# A helical minibinder against a HIT family protein

The surface covered by this binder lay mostly near the amino terminus of its target, a bacterial HIT family protein. It comprised a loop, a helical segment and neighboring strands, where leucines and exposed backbone groups were interspersed with charged side chains, chiefly lysines.

Target sequence: MTKEKGFLLNKKILNDTKLICDLPLCKFLLMNDSNYPWFILVPKRPNIIELFDLSKEERNQLDNEIYEVSKFINDSFKADKINIASLGNIVSQFHIHVIARFSNDKAWPEAVWGKFPSKNYNPSELKIILNKFRNFSEKFKINSI

Starting sequence of the 74-residue minibinder: SEEARERLFNRGLAAFKSGQLLAYVATLSPDQQQELQTLIQMAGWDAEDPDEKSLLARFMDGFMDAADEDARRQ

None of these binders was made or assayed; their structures and binding effects alike were computed. Each mutant carried a single substitution and was compared with the current lead, the best design up to that point, which at first was the starting sequence.

## The binding faces of helices 3 and 4

The substitution D61S replaced an aspartate on binder helix 4 that formed a salt bridge with target Lys11. For this binder, it was predicted to hinder binding, and it was not kept. The mutant could not be placed reliably on the target. Serine is short and uncharged, so the likely cost was the lost attraction to the lysine.

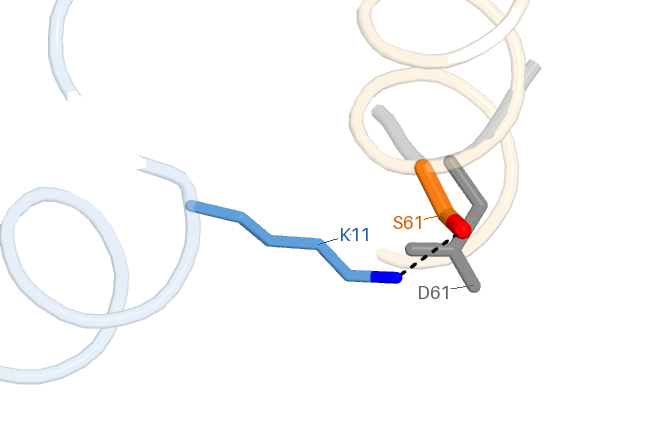
D61S beside target Lys11, with the old side chain in gray, the new one in orange and the target residue in blue. Throughout, dashed lines are the polar contacts of just the one model drawn; a bond that most other predictions lack is treated as absent in the text.

W45T exchanged a tryptophan on binder helix 3 that hydrogen-bonded to the backbone of target Thr17 and lay against Thr17, Lys18, Asn32 and Leu126. In the computational screen, the substitution was predicted to weaken binding. No dependable bound structure emerged, but a small threonine could probably cover little of the surface that the indole had spanned.

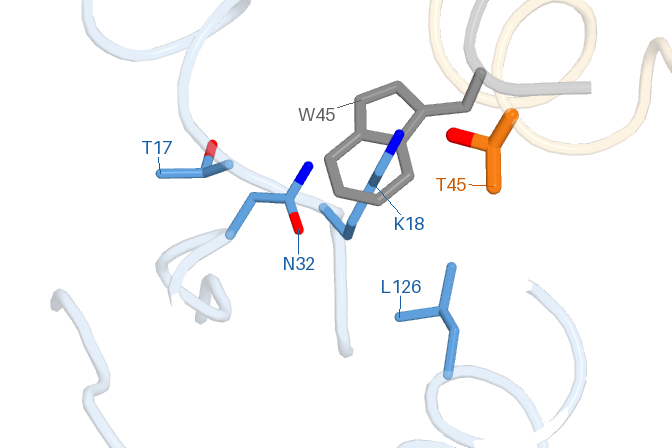
W45T with target Thr17, Lys18, Asn32 and Leu126.

W45H offered the same patch around target Thr17 a smaller aromatic ring that could still donate a hydrogen bond. With histidine in place, the binder was predicted to underperform the current lead, and Trp45 stayed. The mutant's position on the target was uncertain. A ring and a donor were apparently insufficient without the breadth of tryptophan.

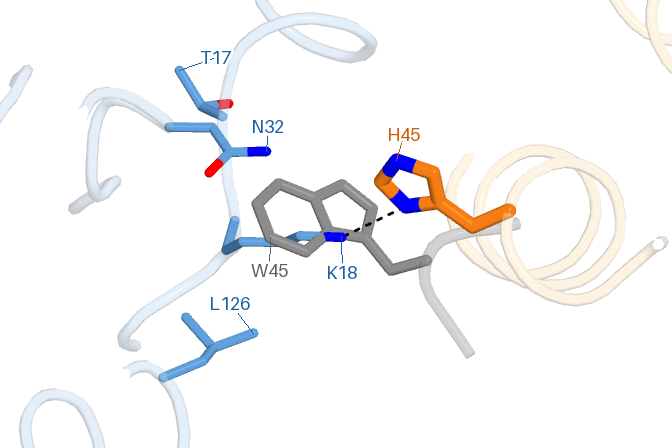
W45H with target Thr17, Lys18, Asn32 and Leu126.

M64F changed a methionine on binder helix 4 that only grazed target Leu9. Its computed effect was to reduce binding greatly. The complex was too uncertain for contacts to be assigned. Methionine can bend to fit its surroundings, and a rigid phenyl ring may have been harder to accommodate.

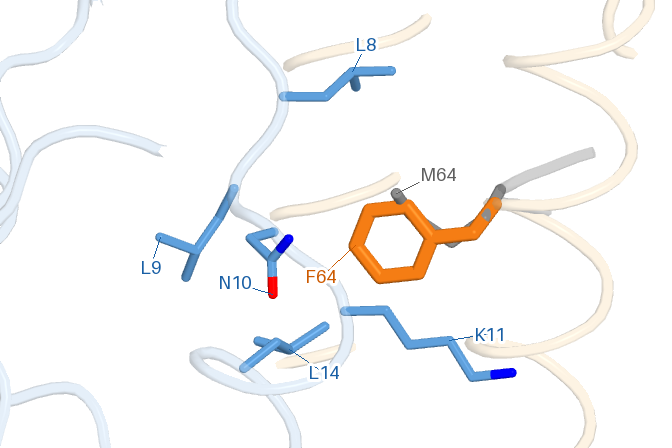
M64F near target Leu8, Leu9, Asn10, Lys11 and Leu14.

M64W put tryptophan at the same marginal contact with target Leu9. Set against the current lead, this mutant was far inferior in predicted binding, so Met64 remained. Again no clear binding geometry was found, consistent with a site poorly suited to bulky rings.

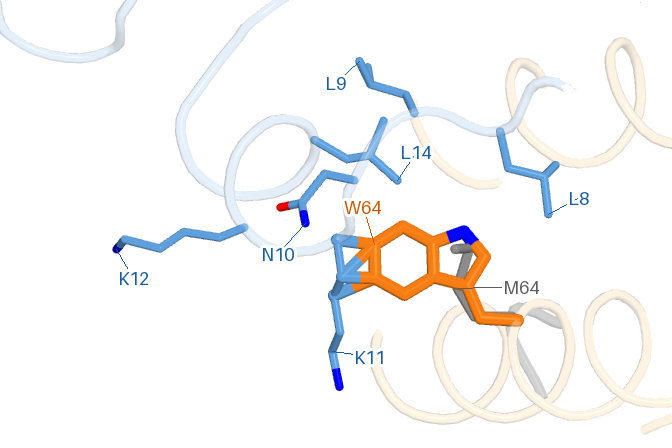
M64W near target Leu8 through Lys12, and Leu14.

Q34F replaced a glutamine on binder helix 3 that rested against target Phe7. Where this substitution was made, predicted affinity fell steeply. No trustworthy model was obtained to show the two rings pairing. The target has charged residues around Phe7, and a purely hydrophobic side chain may have suited those surroundings badly.

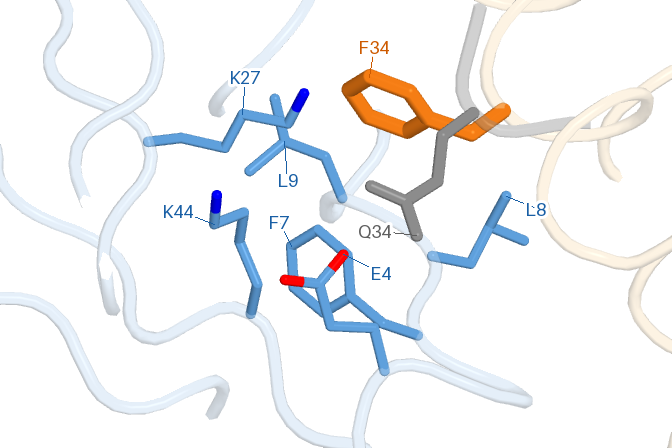
Q34F among target Glu4, Phe7, Leu8, Leu9, Lys27 and Lys44.

Q37V altered the next turn of helix 3, where glutamine lay against target Leu8, Leu9 and Leu14 and hydrogen-bonded to the Leu9 backbone. For this binder, valine was predicted to hinder binding severely, and the starting design remained the current lead. The mutant's placement was unresolved. Although the neighboring side chains were hydrophobic, the site probably depended on glutamine's reach and its amide, neither of which valine supplies.

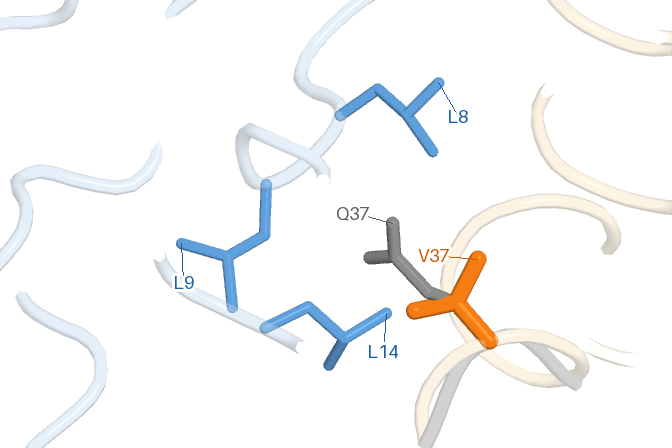
Q37V with target Leu8, Leu9 and Leu14.

Q34E turned the binder glutamine beside target Phe7 into an acid of nearly the same shape. The screen predicted much stronger binding, and the mutant became the current lead. Glu34 kept the Phe7 contact, lay against target Lys27 and formed a salt bridge with it, which presumably outweighed the like charge of nearby target Asp22.

Other contacts shifted as well and may have contributed. Binder Thr38 gained a hydrogen bond to target Lys27, and binder Ala71 and Gln74 met target Lys5 and Lys3, respectively. Binder Pro30 lost its contact with target Lys5, as did binder Asp31 with target Met1.

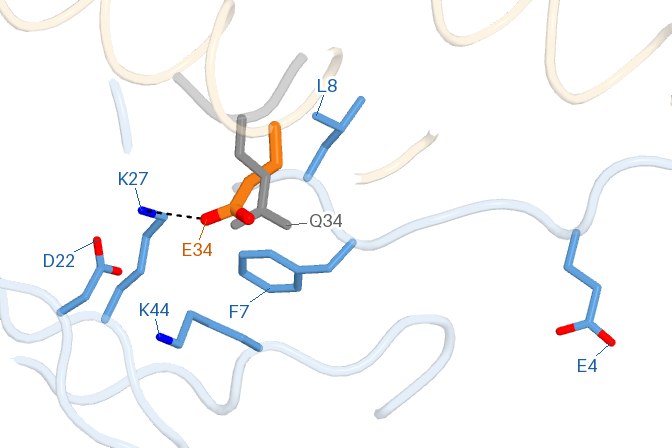
Q34E among target Glu4, Phe7, Leu8, Asp22, Lys27 and Lys44.

## Helix 3 and the loop before it

L28W, made with Glu34 now in place, enlarged a binder loop residue that had only a glancing contact with target Lys3. With tryptophan there, the binder was predicted to fall far short of the current lead. No reliable complex was obtained, and the slight original contact did not explain so large a loss.

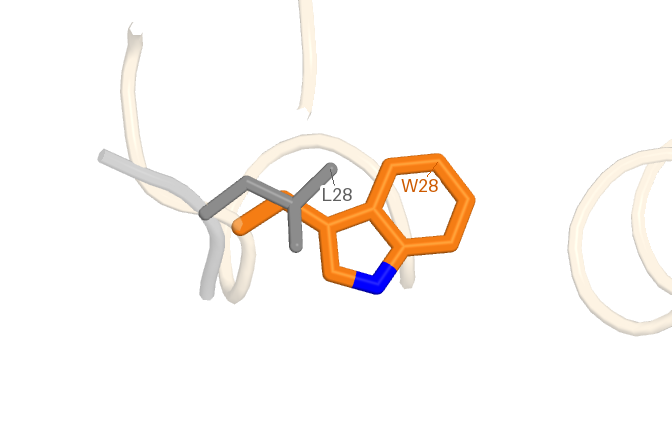
L28W, with no target residue close enough to be drawn.

T38E replaced the helix 3 threonine that hydrogen-bonded to target Lys27. What it did, in the calculations, was reduce binding sharply, and it was set aside. Glu38 touched target Leu19 and formed a salt bridge with Lys27, close to the like charge of target Asp22, while binder Glu34 ceased to pack against Lys27. The long side chain may have crowded an existing pairing, at a cost that the new salt bridge could not repay.

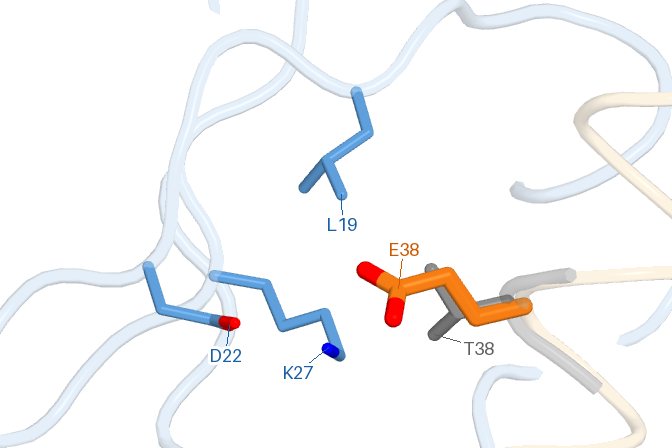
T38E with target Leu19, Asp22 and Lys27.

Q33V changed a helix 3 glutamine that brushed target Lys3 and Leu8. Compared with the current lead, the mutant showed inferior predicted binding and was not kept. Val33 did settle against Leu8, so the contacts alone did not account for the result. One possible cost was valine's branching near the backbone, which makes it a poorer helix former than glutamine.

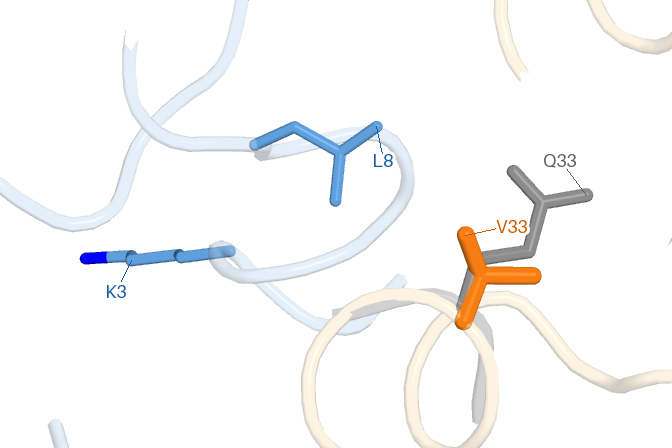
Q33V with target Lys3 and Leu8.

T38D put aspartate in place of the threonine hydrogen-bonded to target Lys27. Where this substitution was made, predicted affinity climbed, and Q34E/T38D became the current lead. Asp38 contacted target Leu19 and formed a salt bridge with Lys27, again near Asp22. Binder Gln41 gained a hydrogen bond to the Leu19 backbone, while binder Asp46 lost a salt bridge with target Lys18.

Aspartate and glutamate at position 38 thus had the same partners but opposite outcomes. Length was the likely difference: the shorter acid reached the lysine while leaving the packing of Glu34 intact.

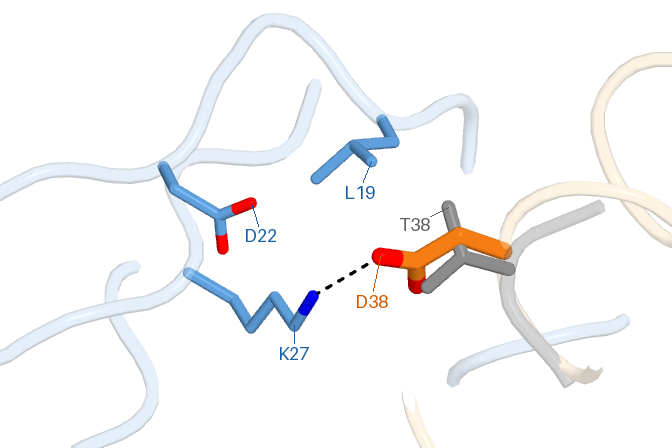
T38D with target Leu19, Asp22 and Lys27.

## Helix 4 and the target's amino-terminal loop

M64Y replaced the binder methionine that now sat at the fringe of target Leu9, Lys11 and Leu14. For this binder, tyrosine was predicted to hinder binding, and methionine was retained. Tyr64 hydrogen-bonded to the Leu9 backbone and lay against target Asn10 and Lys11. These added contacts did not explain the loss, but the result agreed with those for phenylalanine and tryptophan in suggesting that a rigid ring fitted poorly here.

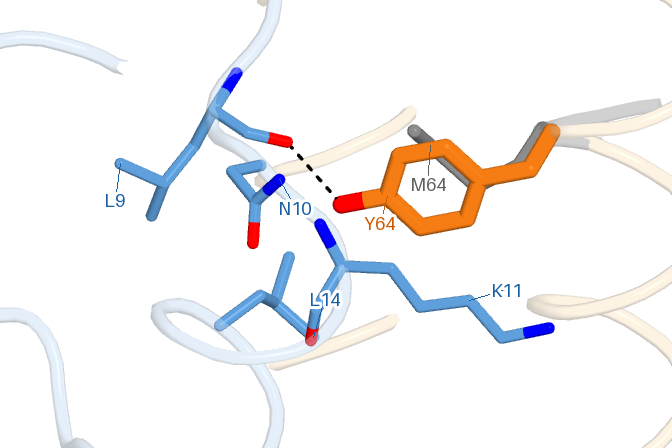
M64Y with target Leu9, Asn10, Lys11 and Leu14.

D70E lengthened a helix 4 aspartate that formed a salt bridge with target Lys3. In the screen, it was predicted to leave binding essentially unchanged, and the current lead stood. Glu70 made no persistent contact with the target, which suggested that this peripheral salt bridge contributed little. Exposed ion pairs often do, because water competes for both charges.

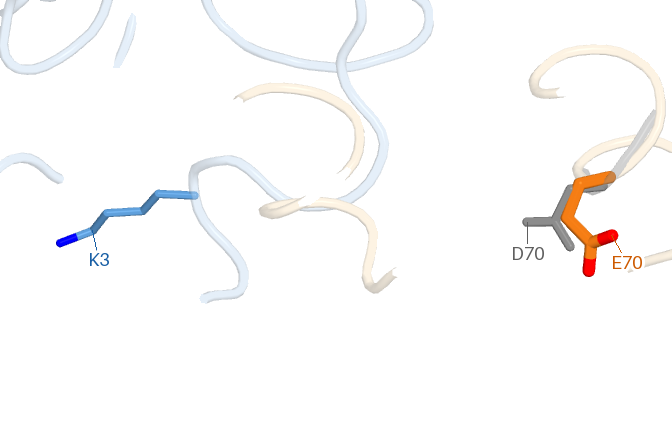
D70E with target Lys3.

D68E made the same extension at binder Asp68, the salt-bridge partner of target Lys5. With glutamate in place, the binder was predicted to underperform the current lead by a wide margin. Glu68 found no lasting partner on the target, and binder Ala71 also lost its contact with Lys5. Asp68 may have held the lysine where Ala71 could meet it, which would explain why an extra methylene mattered more here than at position 70.

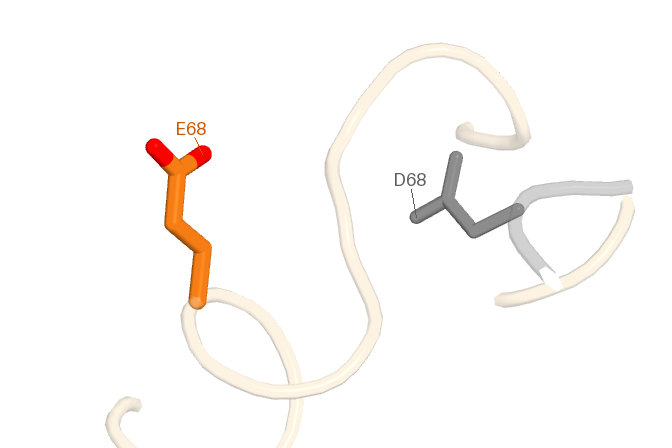
D68E, with the old binder laid onto the new pose and no target residue close enough to be drawn.

## The center and rim of the interface

W45Y substituted tyrosine for the binder tryptophan that spanned target Thr17, Lys18, Asn32 and Leu126. Its modelled effect was a large reduction in binding. Tyr45 preserved the hydrogen bond to the Thr17 backbone and the contacts with Thr17 and Lys18, but no longer reached Asn32 or Leu126. Binder Gln41 also lost its bond to the target Leu19 backbone. Together with threonine and histidine, this pointed to a need for the whole indole surface.

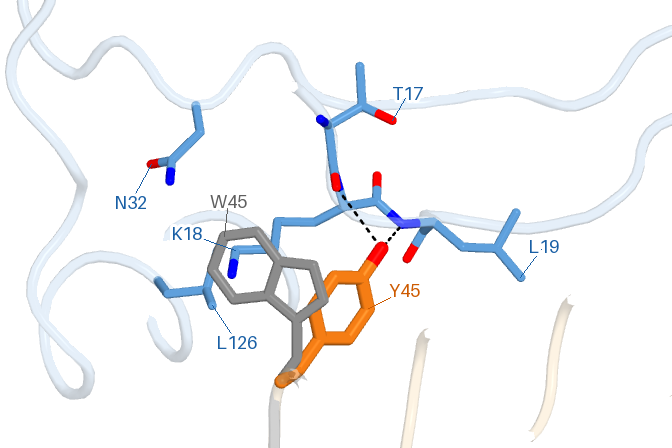
W45Y with target Thr17, Lys18, Leu19, Asn32 and Leu126.

D38Y replaced the binder aspartate that touched target Leu19 and paired with Lys27. Set against the current lead, the mutant was far inferior in computed binding, and Asp38 stayed. Its bound arrangement could not be established. Tyrosine removed the charge and added bulk, both probably unfavorable where even glutamate had seemed too long.

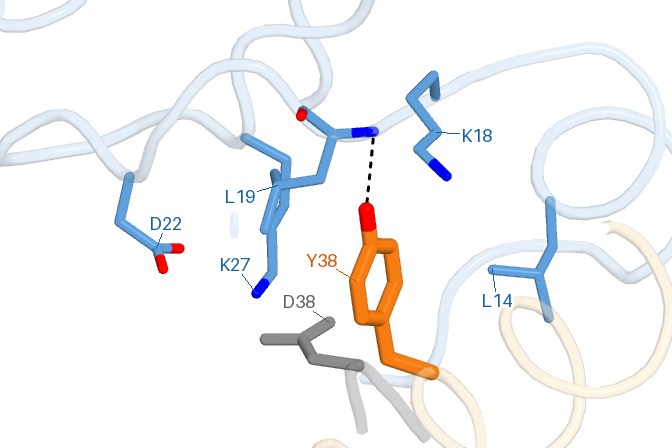
D38Y with target Leu14, Lys18, Leu19, Asp22 and Lys27.

D61W placed tryptophan at the helix 4 position that formed the salt bridge with target Lys11. Where this substitution was made, predicted affinity dropped markedly, and it was discarded. The calculations gave no credible placement for the mutant. Since small and large neutral residues had both fared poorly, the charge probably mattered, with bulk perhaps adding a further penalty.

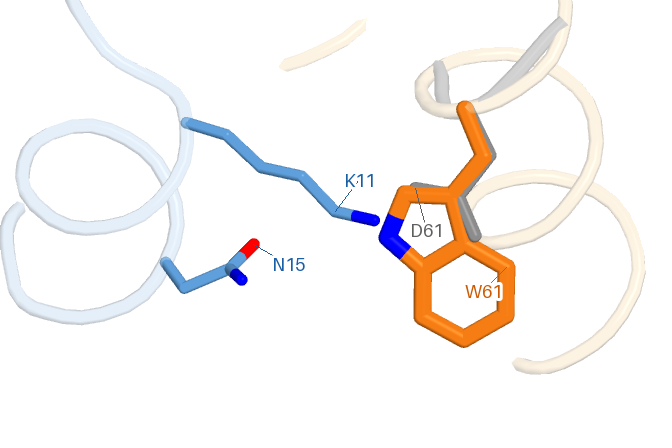
D61W laid onto the earlier design's pose, with target Lys11 and Asn15.

P30D changed a proline near the start of binder helix 3 that made only faint contact with target Lys3 and Gly6. For this binder, the substitution was predicted to be about neutral, and it was not adopted. Asp30 lay against Gly6 but formed no salt bridge, and this small contact at the rim apparently made little difference.

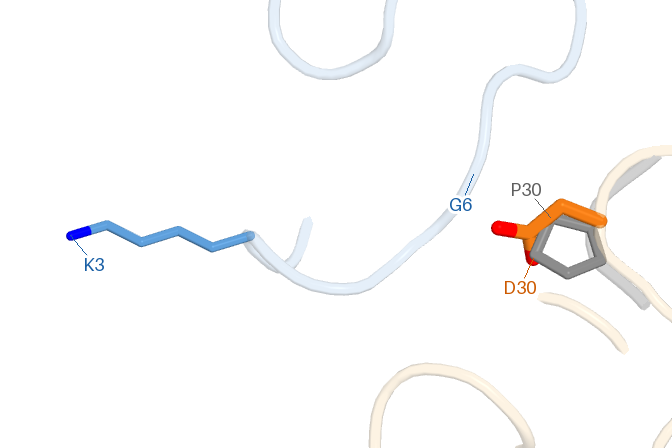
P30D with target Lys3 and Gly6.

## The interface as a whole

The best design overall was Q34E/T38D, which had a confidently modelled interface and was predicted to bind far better than the starting design.

Final sequence: SEEARERLFNRGLAAFKSGQLLAYVATLSPDQQEELQDLIQMAGWDAEDPDEKSLLARFMDGFMDAADEDARRQ

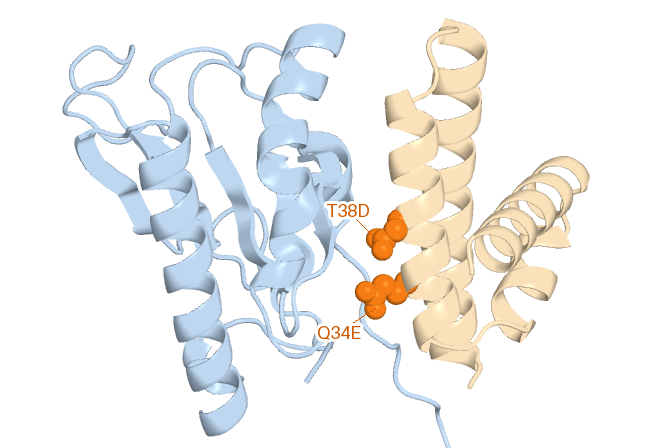
The whole final complex, with the target in pale blue, the binder in pale orange and the side chains that differ from the start as orange spheres.

The predictions favored a binder that met target Lys27 with acids of suitable length, glutamate at position 34 and aspartate at 38. On the same helix they favored Gln37, which combined leucine contacts with a backbone hydrogen bond, and Trp45, whose broad ring reached from target Thr17 to Asn32 and Leu126. On helix 4 they favored aspartates at 61 and 68, facing target Lys11 and Lys5, and a flexible methionine at 64. Binder Gln41 bonded to the target backbone, and binder Met60 and Phe63 covered target Leu14 and Leu8, although these positions were never varied.

Binder positions 30 and 70 tolerated the substitutions tried. The predictions disfavored aromatic rings at 28, 34, 38, 61 and 64, valine at 33 or 37, smaller residues at 45, and the longer acid at 38 or 68. On this surface, matching charge and reach while preserving backbone hydrogen bonds was predicted to serve better than adding hydrophobic bulk.